An aspartate on a helix of the target, an ArsR family transcriptional regulator from an Actinomycetes bacterium, meets the starting antibody Fv through both a salt bridge and backbone hydrogen bonds. Nearby, a serine, a patch of aliphatic side chains and the adjoining strands fill out the site.

Target sequence, possibly one domain of the protein: MIPVLTTTGHVLVAIALCPDSRVRDIATSIGVTERTVIISISQLVDAGVISVEKSGRRNLYKVNHEHQVHVGPASLKICDLVQLVAHSSIGGTNDDGYE

Starting Fv: VH: QVQLVQSGAEVKKPGSSVKVSCKASGYSISGGAMHWVRQAPGQGLEWIGYIISLFDFTEYNQKFKDKATITADESTNTAYMELSSLRSEDTAVYYCARRIGTNMYWGQGTLVTVSS VL: DIQMTQSPSTLSASVGDRVTITCSASSSISYVHWYQQKPGKAPKLLIYTTDELQSGVPARFSGSGSGTEFTLTISSLQPDDFATYYCHQNIGLRWTFGQGTKVEVK

Backbone model:
Amino acid sequence: MIPVLTTTGHVLVAIALCPDSRVRDIATSIGVTERTVIISISQLVDAGVISVEKSGRRNLYKVNHEHQVHVGPASLKICDLVQLVAHSSIGGTNDDGYE
Amino acid sequence: QVQLVQSGAEVKKPGSSVKVSCKASGYSISGGAMHWVRQAPGQGLEWIGYIISLFDFTEYNQKFKDKATITADESTNTAYMELSSLRSEDTAVYYCARRIGTNMYWGQGTLVTVSS
Amino acid sequence: DIQMTQSPSTLSASVGDRVTITCSASSSISYVHWYQQKPGKAPKLLIYTTDELQSGVPARFSGSGSGTEFTLTISSLQPDDFATYYCHQNIGLRWTFGQGTKVEVK
């Protein structure tokens, strides 16, 4: 599978799908270092795309779903991007419920 | 509104240390990167380093790695930069800076003067 | 780290002149930011991501470039524009500034 998003785009999607993700788990799932994930999260916070609050030992991320991002010459809302990814592949679902 | 307010000017002797504060209001410092930049008299801007307080993660310009220590206190929404073993060439205005959205916010600057 | 080299270091100009400042990166980068600084003041962001004007910045300012070469242009210099200008790159949150270009009265 060829990655078609920037690293920061992959981090955003991972957070949107699992808002309490640990940095280590995100790094493993994308195939990058934890440092890369930390920097990407900070860039997303700086840009106003996500916010973070602490919840016990975990960080809880909140995505600004109305924020727009550029895909080439096009612009789309983050909620639309997340919905597309969520419809494509929601983790842990197998073929038991399909025939 | 977003504002970065730094501690006041300092006059220090060589060999001493100084800790400059940068208090943020209007936004949380957590998760984002707070940068420190210096400007010696008549000189350009030099990047010192940053902290991402959420992860207690810092990176430094190699030039300042043994000179500067950047910390933060999320409970007071304040970043700090400590300079050790001060020398006259450390005399400069020191700024904190942070990007939020498409804006870059700067503190007002803190003049640190090192003289014997 | 990526080095940023500005040219010229000092520029003497008159009101109404077209002013061009260049910034060269030591390796290819996606974009730069441009700042204006007046004595005793913090830097002020003029242009972000190469060619986007910050809110409140006059339309006489523009930016362009790609790869290793970037340009700040003031189409018709005004008295308020005598200042020092810096280019800035921020890849990986590691910042590099150009050495600055002082625009002064001819």

That aspartate is target Asp46. Binder residues are marked HC for the heavy chain and LC for the light chain, numbered sequentially along each chain rather than by an antibody scheme. Every structure here, and every gain, loss or lack of change, is a computational estimate rather than a measurement. Each step is compared with the baseline, the best design up to that point.

## HC Leu54Glu

HC Leu54, in CDR-H2, rests against target Val52, Lys54 and Asn59 on the strands. With a lysine so close, what does HC Leu54Glu do?

The modelled interaction gets weaker, and leucine stays. The mutant cannot be placed reliably, but any attraction to the lysine probably fails to repay the loss of nonpolar contact.

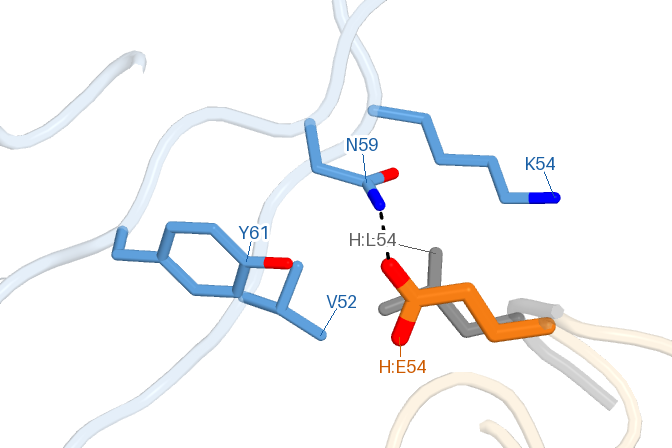
HC Leu54Glu, with the old side chain in gray, the new one in orange, and target Val52, Lys54, Asn59 and Tyr61 in blue. In every panel, a dashed line is a polar contact in that particular model; the text follows the consensus of the predictions, so the two can differ.

## HC Phe55Leu

Next along the loop, HC Phe55 covers the hydrophobic patch of target Val23, Ile38 and Ile41. How does that patch respond to the aliphatic side chain of HC Phe55Leu?

This mutation is expected to reduce affinity and is dropped. No dependable structure emerges. Leucine keeps the nonpolar character, so the likely shortfall is the ring's reach and broad face.

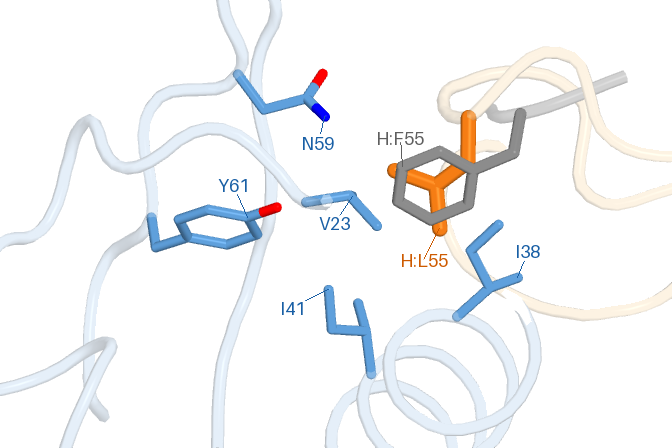
HC Phe55Leu beside target Val23, Ile38, Ile41, Asn59 and Tyr61.

## HC Ala33Pro

In CDR-H1, the backbone of HC Ala33 hydrogen-bonds to target Ser42 and Asp46. What happens when HC Ala33Pro stiffens the loop here?

The result is expected to be a weaker binder, so alanine remains. Its contacts are uncertain, but proline lacks an amide hydrogen and restricts backbone angles, either of which could disrupt those bonds.

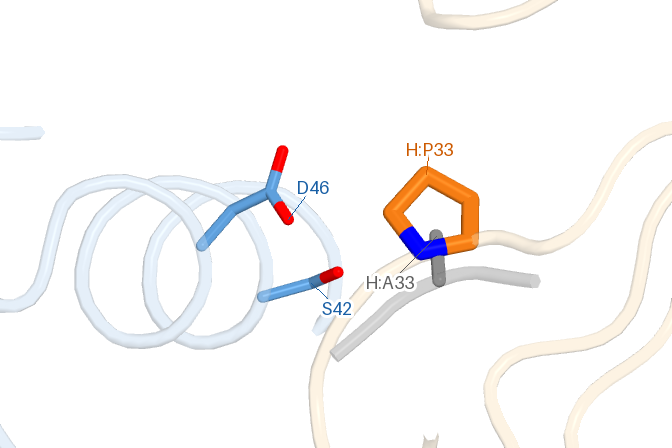
HC Ala33Pro with target Ser42 and Asp46.

## HC Phe55Val

HC Phe55Val exchanges the ring lying on target Val23, Ile38 and Ile41 for a compact, branched side chain much like theirs. Does like suit like?

Predicted affinity falls, and the baseline holds. With no trustworthy model of the complex, we can only infer that valine is too short to span the patch.

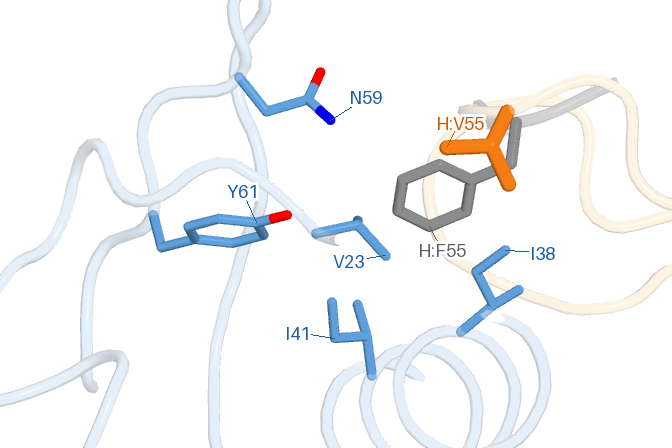
HC Phe55Val near target Val23, Ile38 and Ile41.

## HC Ser30Ala

HC Ser30, in CDR-H1, only grazes target Val45. What comes of removing its hydroxyl with HC Ser30Ala?

The modelled interaction weakens, so serine is retained. The mutant has no clear bound arrangement, and so faint a contact does not explain the loss. The hydroxyl may help shape the loop.

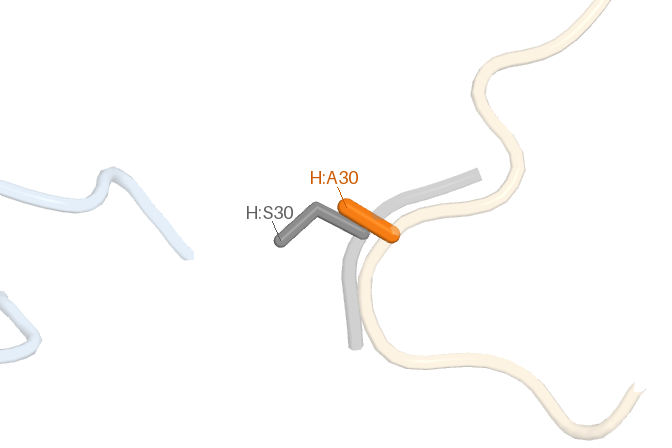
HC Ser30Ala, with no target residue close enough to be drawn.

## HC Phe55Asp

Suppose a charge replaces the ring that meets target Val23, Ile38 and Ile41. Which way does HC Phe55Asp move the prediction?

It is expected to reduce affinity and is set aside. Where the aspartate would sit is unresolved. It presumably covers less of the patch, and these nonpolar residues offer a carboxylate nothing in return for shedding water.

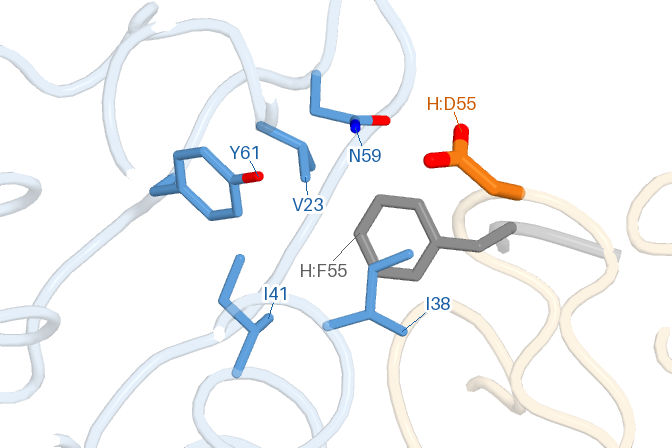
HC Phe55Asp with target Val23, Ile38 and Ile41.

## HC Ile52Tyr

HC Ile52, in CDR-H2, presses against target Ile38 and Ser42 on the helix. HC Ile52Tyr brings a larger surface and a hydroxyl. What does the helix make of them?

A weaker binder is expected, and the mutation is not kept. The new contacts cannot be read with confidence, though a long, rigid tyrosine plausibly crowds the space between loop and helix.

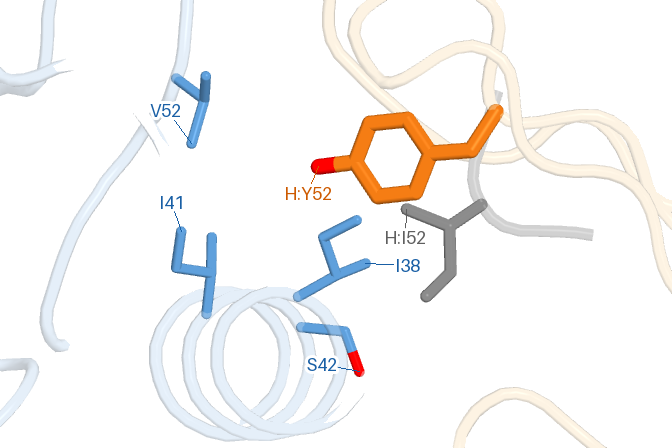
HC Ile52Tyr among target Ile38, Ile41, Ser42 and Val52.

## HC Phe55Pro

HC Phe55Pro puts a different kind of ring in place of the one touching target Val23, Ile38 and Ile41. How does a small ring tied into the backbone compare?

The modelled interaction gets weaker, leaving phenylalanine in place. No convincing complex is predicted. Proline may bend CDR-H2, but the simplest reading is that it lacks the broad aromatic surface, as do leucine, valine and aspartate.

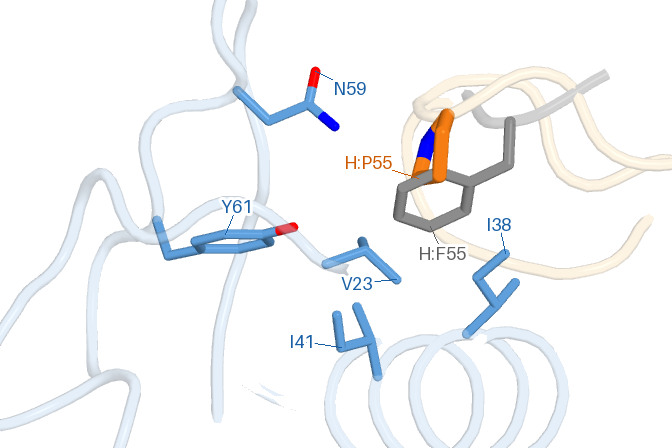
HC Phe55Pro alongside target Val23, Ile38 and Ile41.

## HC Phe57Arg

HC Phe57, also in CDR-H2, lies against target Arg35 and Ile38. What should we expect from the long, flexible side chain of HC Phe57Arg?

Affinity is expected to drop, so the baseline is unchanged. The geometry is uncertain, but the mutation would bring a positive charge near target Arg35 while removing a ring suited to both arginine and isoleucine.

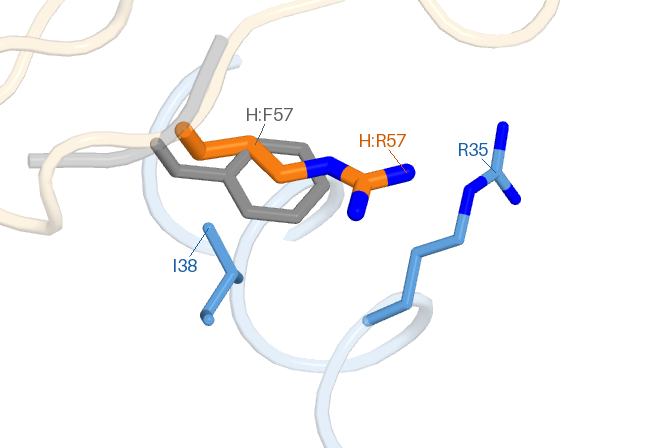
HC Phe57Arg next to target Arg35 and Ile38.

## HC Ala33His

Return to HC Ala33 and its backbone hydrogen bonds with target Ser42 and Asp46. HC Ala33His keeps the amide hydrogen and adds a polar ring. How does that combination fare?

This variant is expected to be a weaker binder and is discarded. It yields no reliable structure. Taken with proline, it suggests that the close backbone approach depends on a small, undemanding residue.

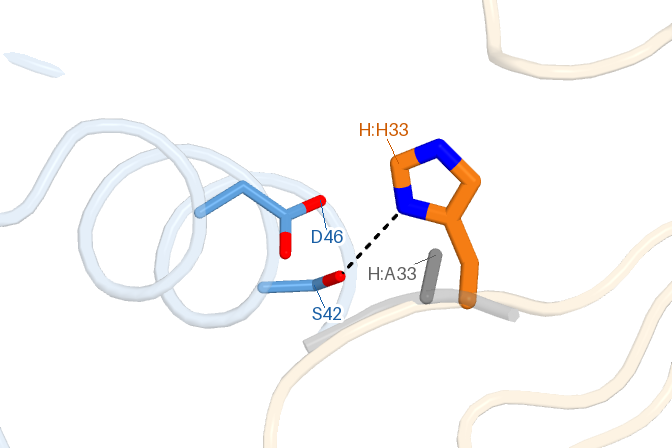
HC Ala33His beside target Ser42 and Asp46.

## HC Ile52Val

HC Ile52Val trims a single carbon from the side chain that touches target Ile38 and Ser42. Does so small a mutation register, and in which direction?

The modelled interaction gets stronger, and this design becomes the baseline. HC Val52 still rests on target Ser42 but no longer on Ile38. Since tyrosine goes the other way, space is probably tight here, and a smaller residue may let the surrounding loops settle more comfortably.

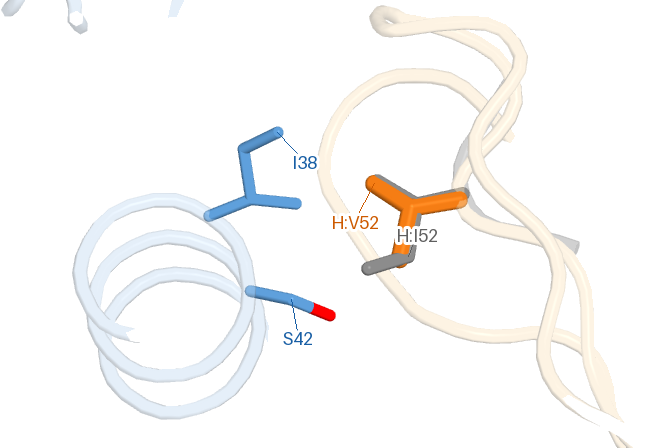
HC Ile52Val with target Ile38 and Ser42.

## HC Gly31Ser

In this baseline, HC Gly31 of CDR-H1 only brushes target Ile41, Ser42, Val45 and Val52. What follows when HC Gly31Ser gives it a side chain?

The mutation is expected to reduce affinity, and glycine stays. The serine's position is not well defined. The loop may need backbone angles that favor glycine, or may pass too near the target to admit anything larger.

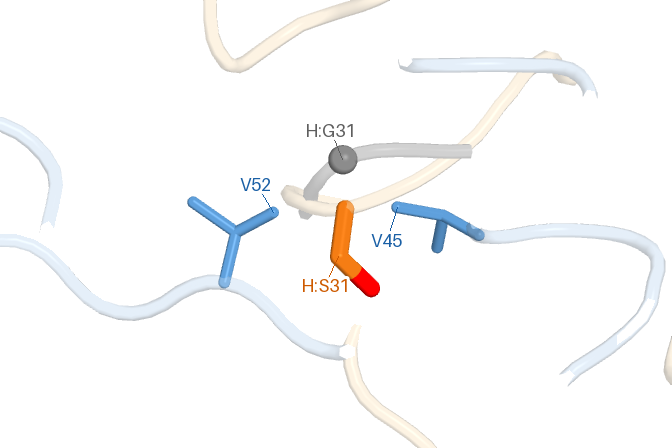
HC Gly31Ser near target Val45 and Val52.

## HC Leu54Phe

HC Leu54 still meets target Val52, Lys54 and Asn59. How do the strands receive an aromatic ring, through HC Leu54Phe?

It is expected to enhance affinity, and it joins HC Ile52Val in the baseline. HC Phe54 keeps the leucine's partners and also reaches target Glu53. Meanwhile, HC Gly31 recovers a backbone hydrogen bond to target Ser42 that is present in the starting design. A broad nonpolar face probably covers the strands more fully, which also fits the loss with glutamate.

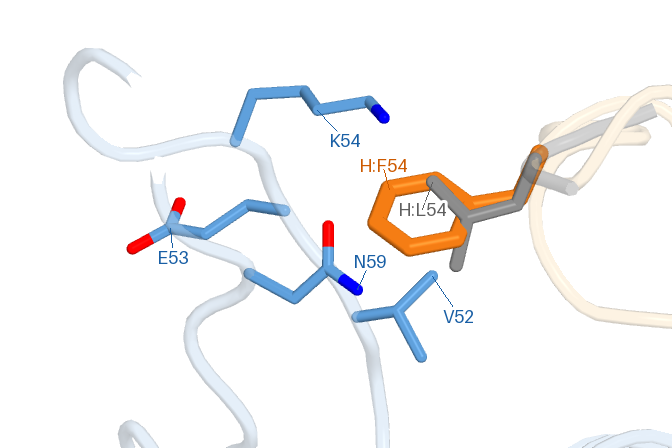
HC Leu54Phe against target Val52, Glu53, Lys54 and Asn59.

## HC Gly32Tyr

HC Gly32, in CDR-H1, makes only glancing contact with target Ser42, Val45 and Asp46. What is the effect of adding a whole phenol group with HC Gly32Tyr?

Predicted affinity is about the same, so the baseline keeps glycine. The tyrosine settles on target Val45 and Asp46, and HC Phe57 gains contact with target Ile39. However, HC Gly31 and HC Ala33 lose their backbone hydrogen bonds to target Ser42, and HC Arg98 loses its salt bridge to target Asp46. New packing and lost polar contacts appear to cancel.

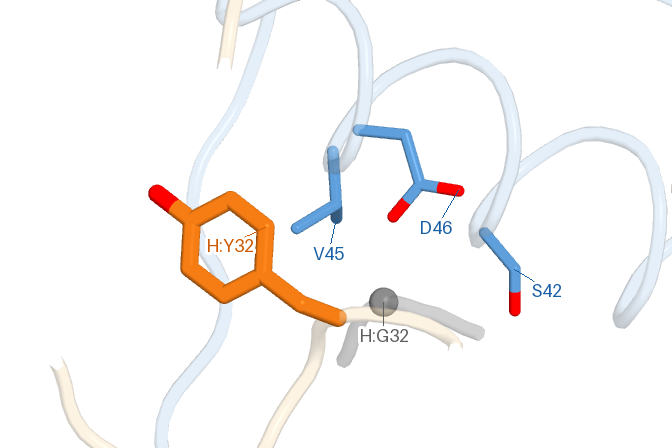
HC Gly32Tyr with target Ser42, Val45 and Asp46.

## LC Ile91Asp

LC Ile91, in CDR-L3, has no consistent contact with the target. What happens when LC Ile91Asp turns this hydrophobic residue into a charged one?

The modelled interaction gets much stronger, and the mutation enters the baseline. LC Asp91 has no lasting target contact either, so the contacts do not explain the gain. An effect on loop shape or overall charge is possible, but that is conjecture.

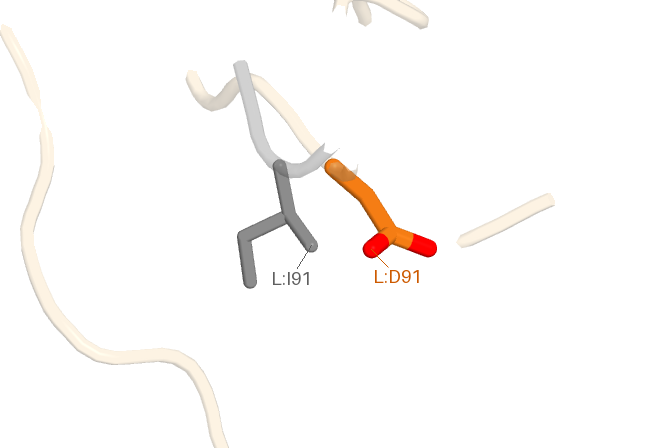
LC Ile91Asp, with no target residue near enough to appear.

## HC Ser28Thr

HC Ser28, in CDR-H1, has no regular partner on the target. Does the extra methyl group of HC Ser28Thr matter?

Expected affinity is essentially unchanged, and the mutation is not carried forward. Threonine likewise finds no steady partner, and probably serves the loop much as serine does.

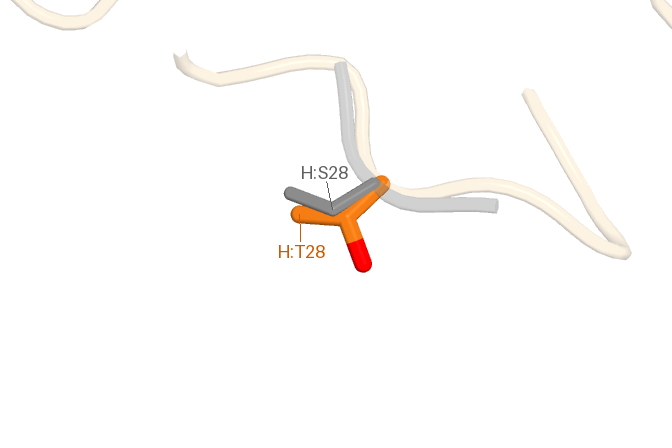
HC Ser28Thr, with no target residue within drawing range.

## The resulting design

The best design combines HC Ile52Val, HC Leu54Phe and LC Ile91Asp. It is expected to be a much stronger binder than the starting Fv, although its interface is predicted with only moderate confidence.

Final Fv: VH: QVQLVQSGAEVKKPGSSVKVSCKASGYSISGGAMHWVRQAPGQGLEWIGYIVSFFDFTEYNQKFKDKATITADESTNTAYMELSSLRSEDTAVYYCARRIGTNMYWGQGTLVTVSS VL: DIQMTQSPSTLSASVGDRVTITCSASSSISYVHWYQQKPGKAPKLLIYTTDELQSGVPARFSGSGSGTEFTLTISSLQPDDFATYYCHQNDGLRWTFGQGTKVEVK

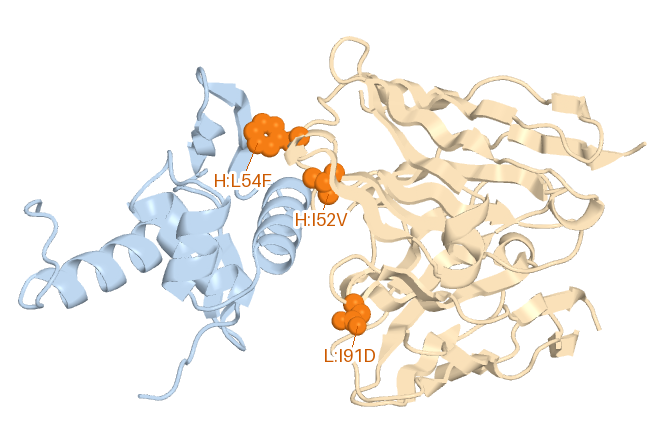
The whole final complex, with the target in pale blue, the binder in pale orange, and the side chains changed by HC Ile52Val, HC Leu54Phe and LC Ile91Asp as orange spheres.

So what does this target want from a binder? The predictions favor an aromatic CDR-H2, with HC Phe54 across the strands, HC Phe55 on target Val23, Ile38 and Ile41, and HC Phe57 against target Arg35 and Ile38. Each charged replacement tried at these positions weakens the modelled interaction, as do smaller nonpolar residues at HC position 55. At HC position 52 the preference is for compactness, with valine ahead of isoleucine and tyrosine behind both.

Around target Ser42 and Asp46, the predictions favor small residues that let the backbone form hydrogen bonds, namely HC Gly31 and HC Ala33. They argue against serine at the former and proline or histidine at the latter, and for keeping HC Ser30. Tyrosine at HC position 32 merely trades contacts.

The modelled interface also includes salt bridges from HC Arg98 to target Asp46 and from HC Glu59 to target Arg35. HC Gly101 bonds backbone to backbone with target Asp46, HC Arg99 lies on target Asp46 and Ala47, and LC Leu93 meets target Ile39 and Gln43, though no step tests these residues. Away from direct contact, the predictions strongly favor aspartate over isoleucine at LC position 91, for reasons that remain open.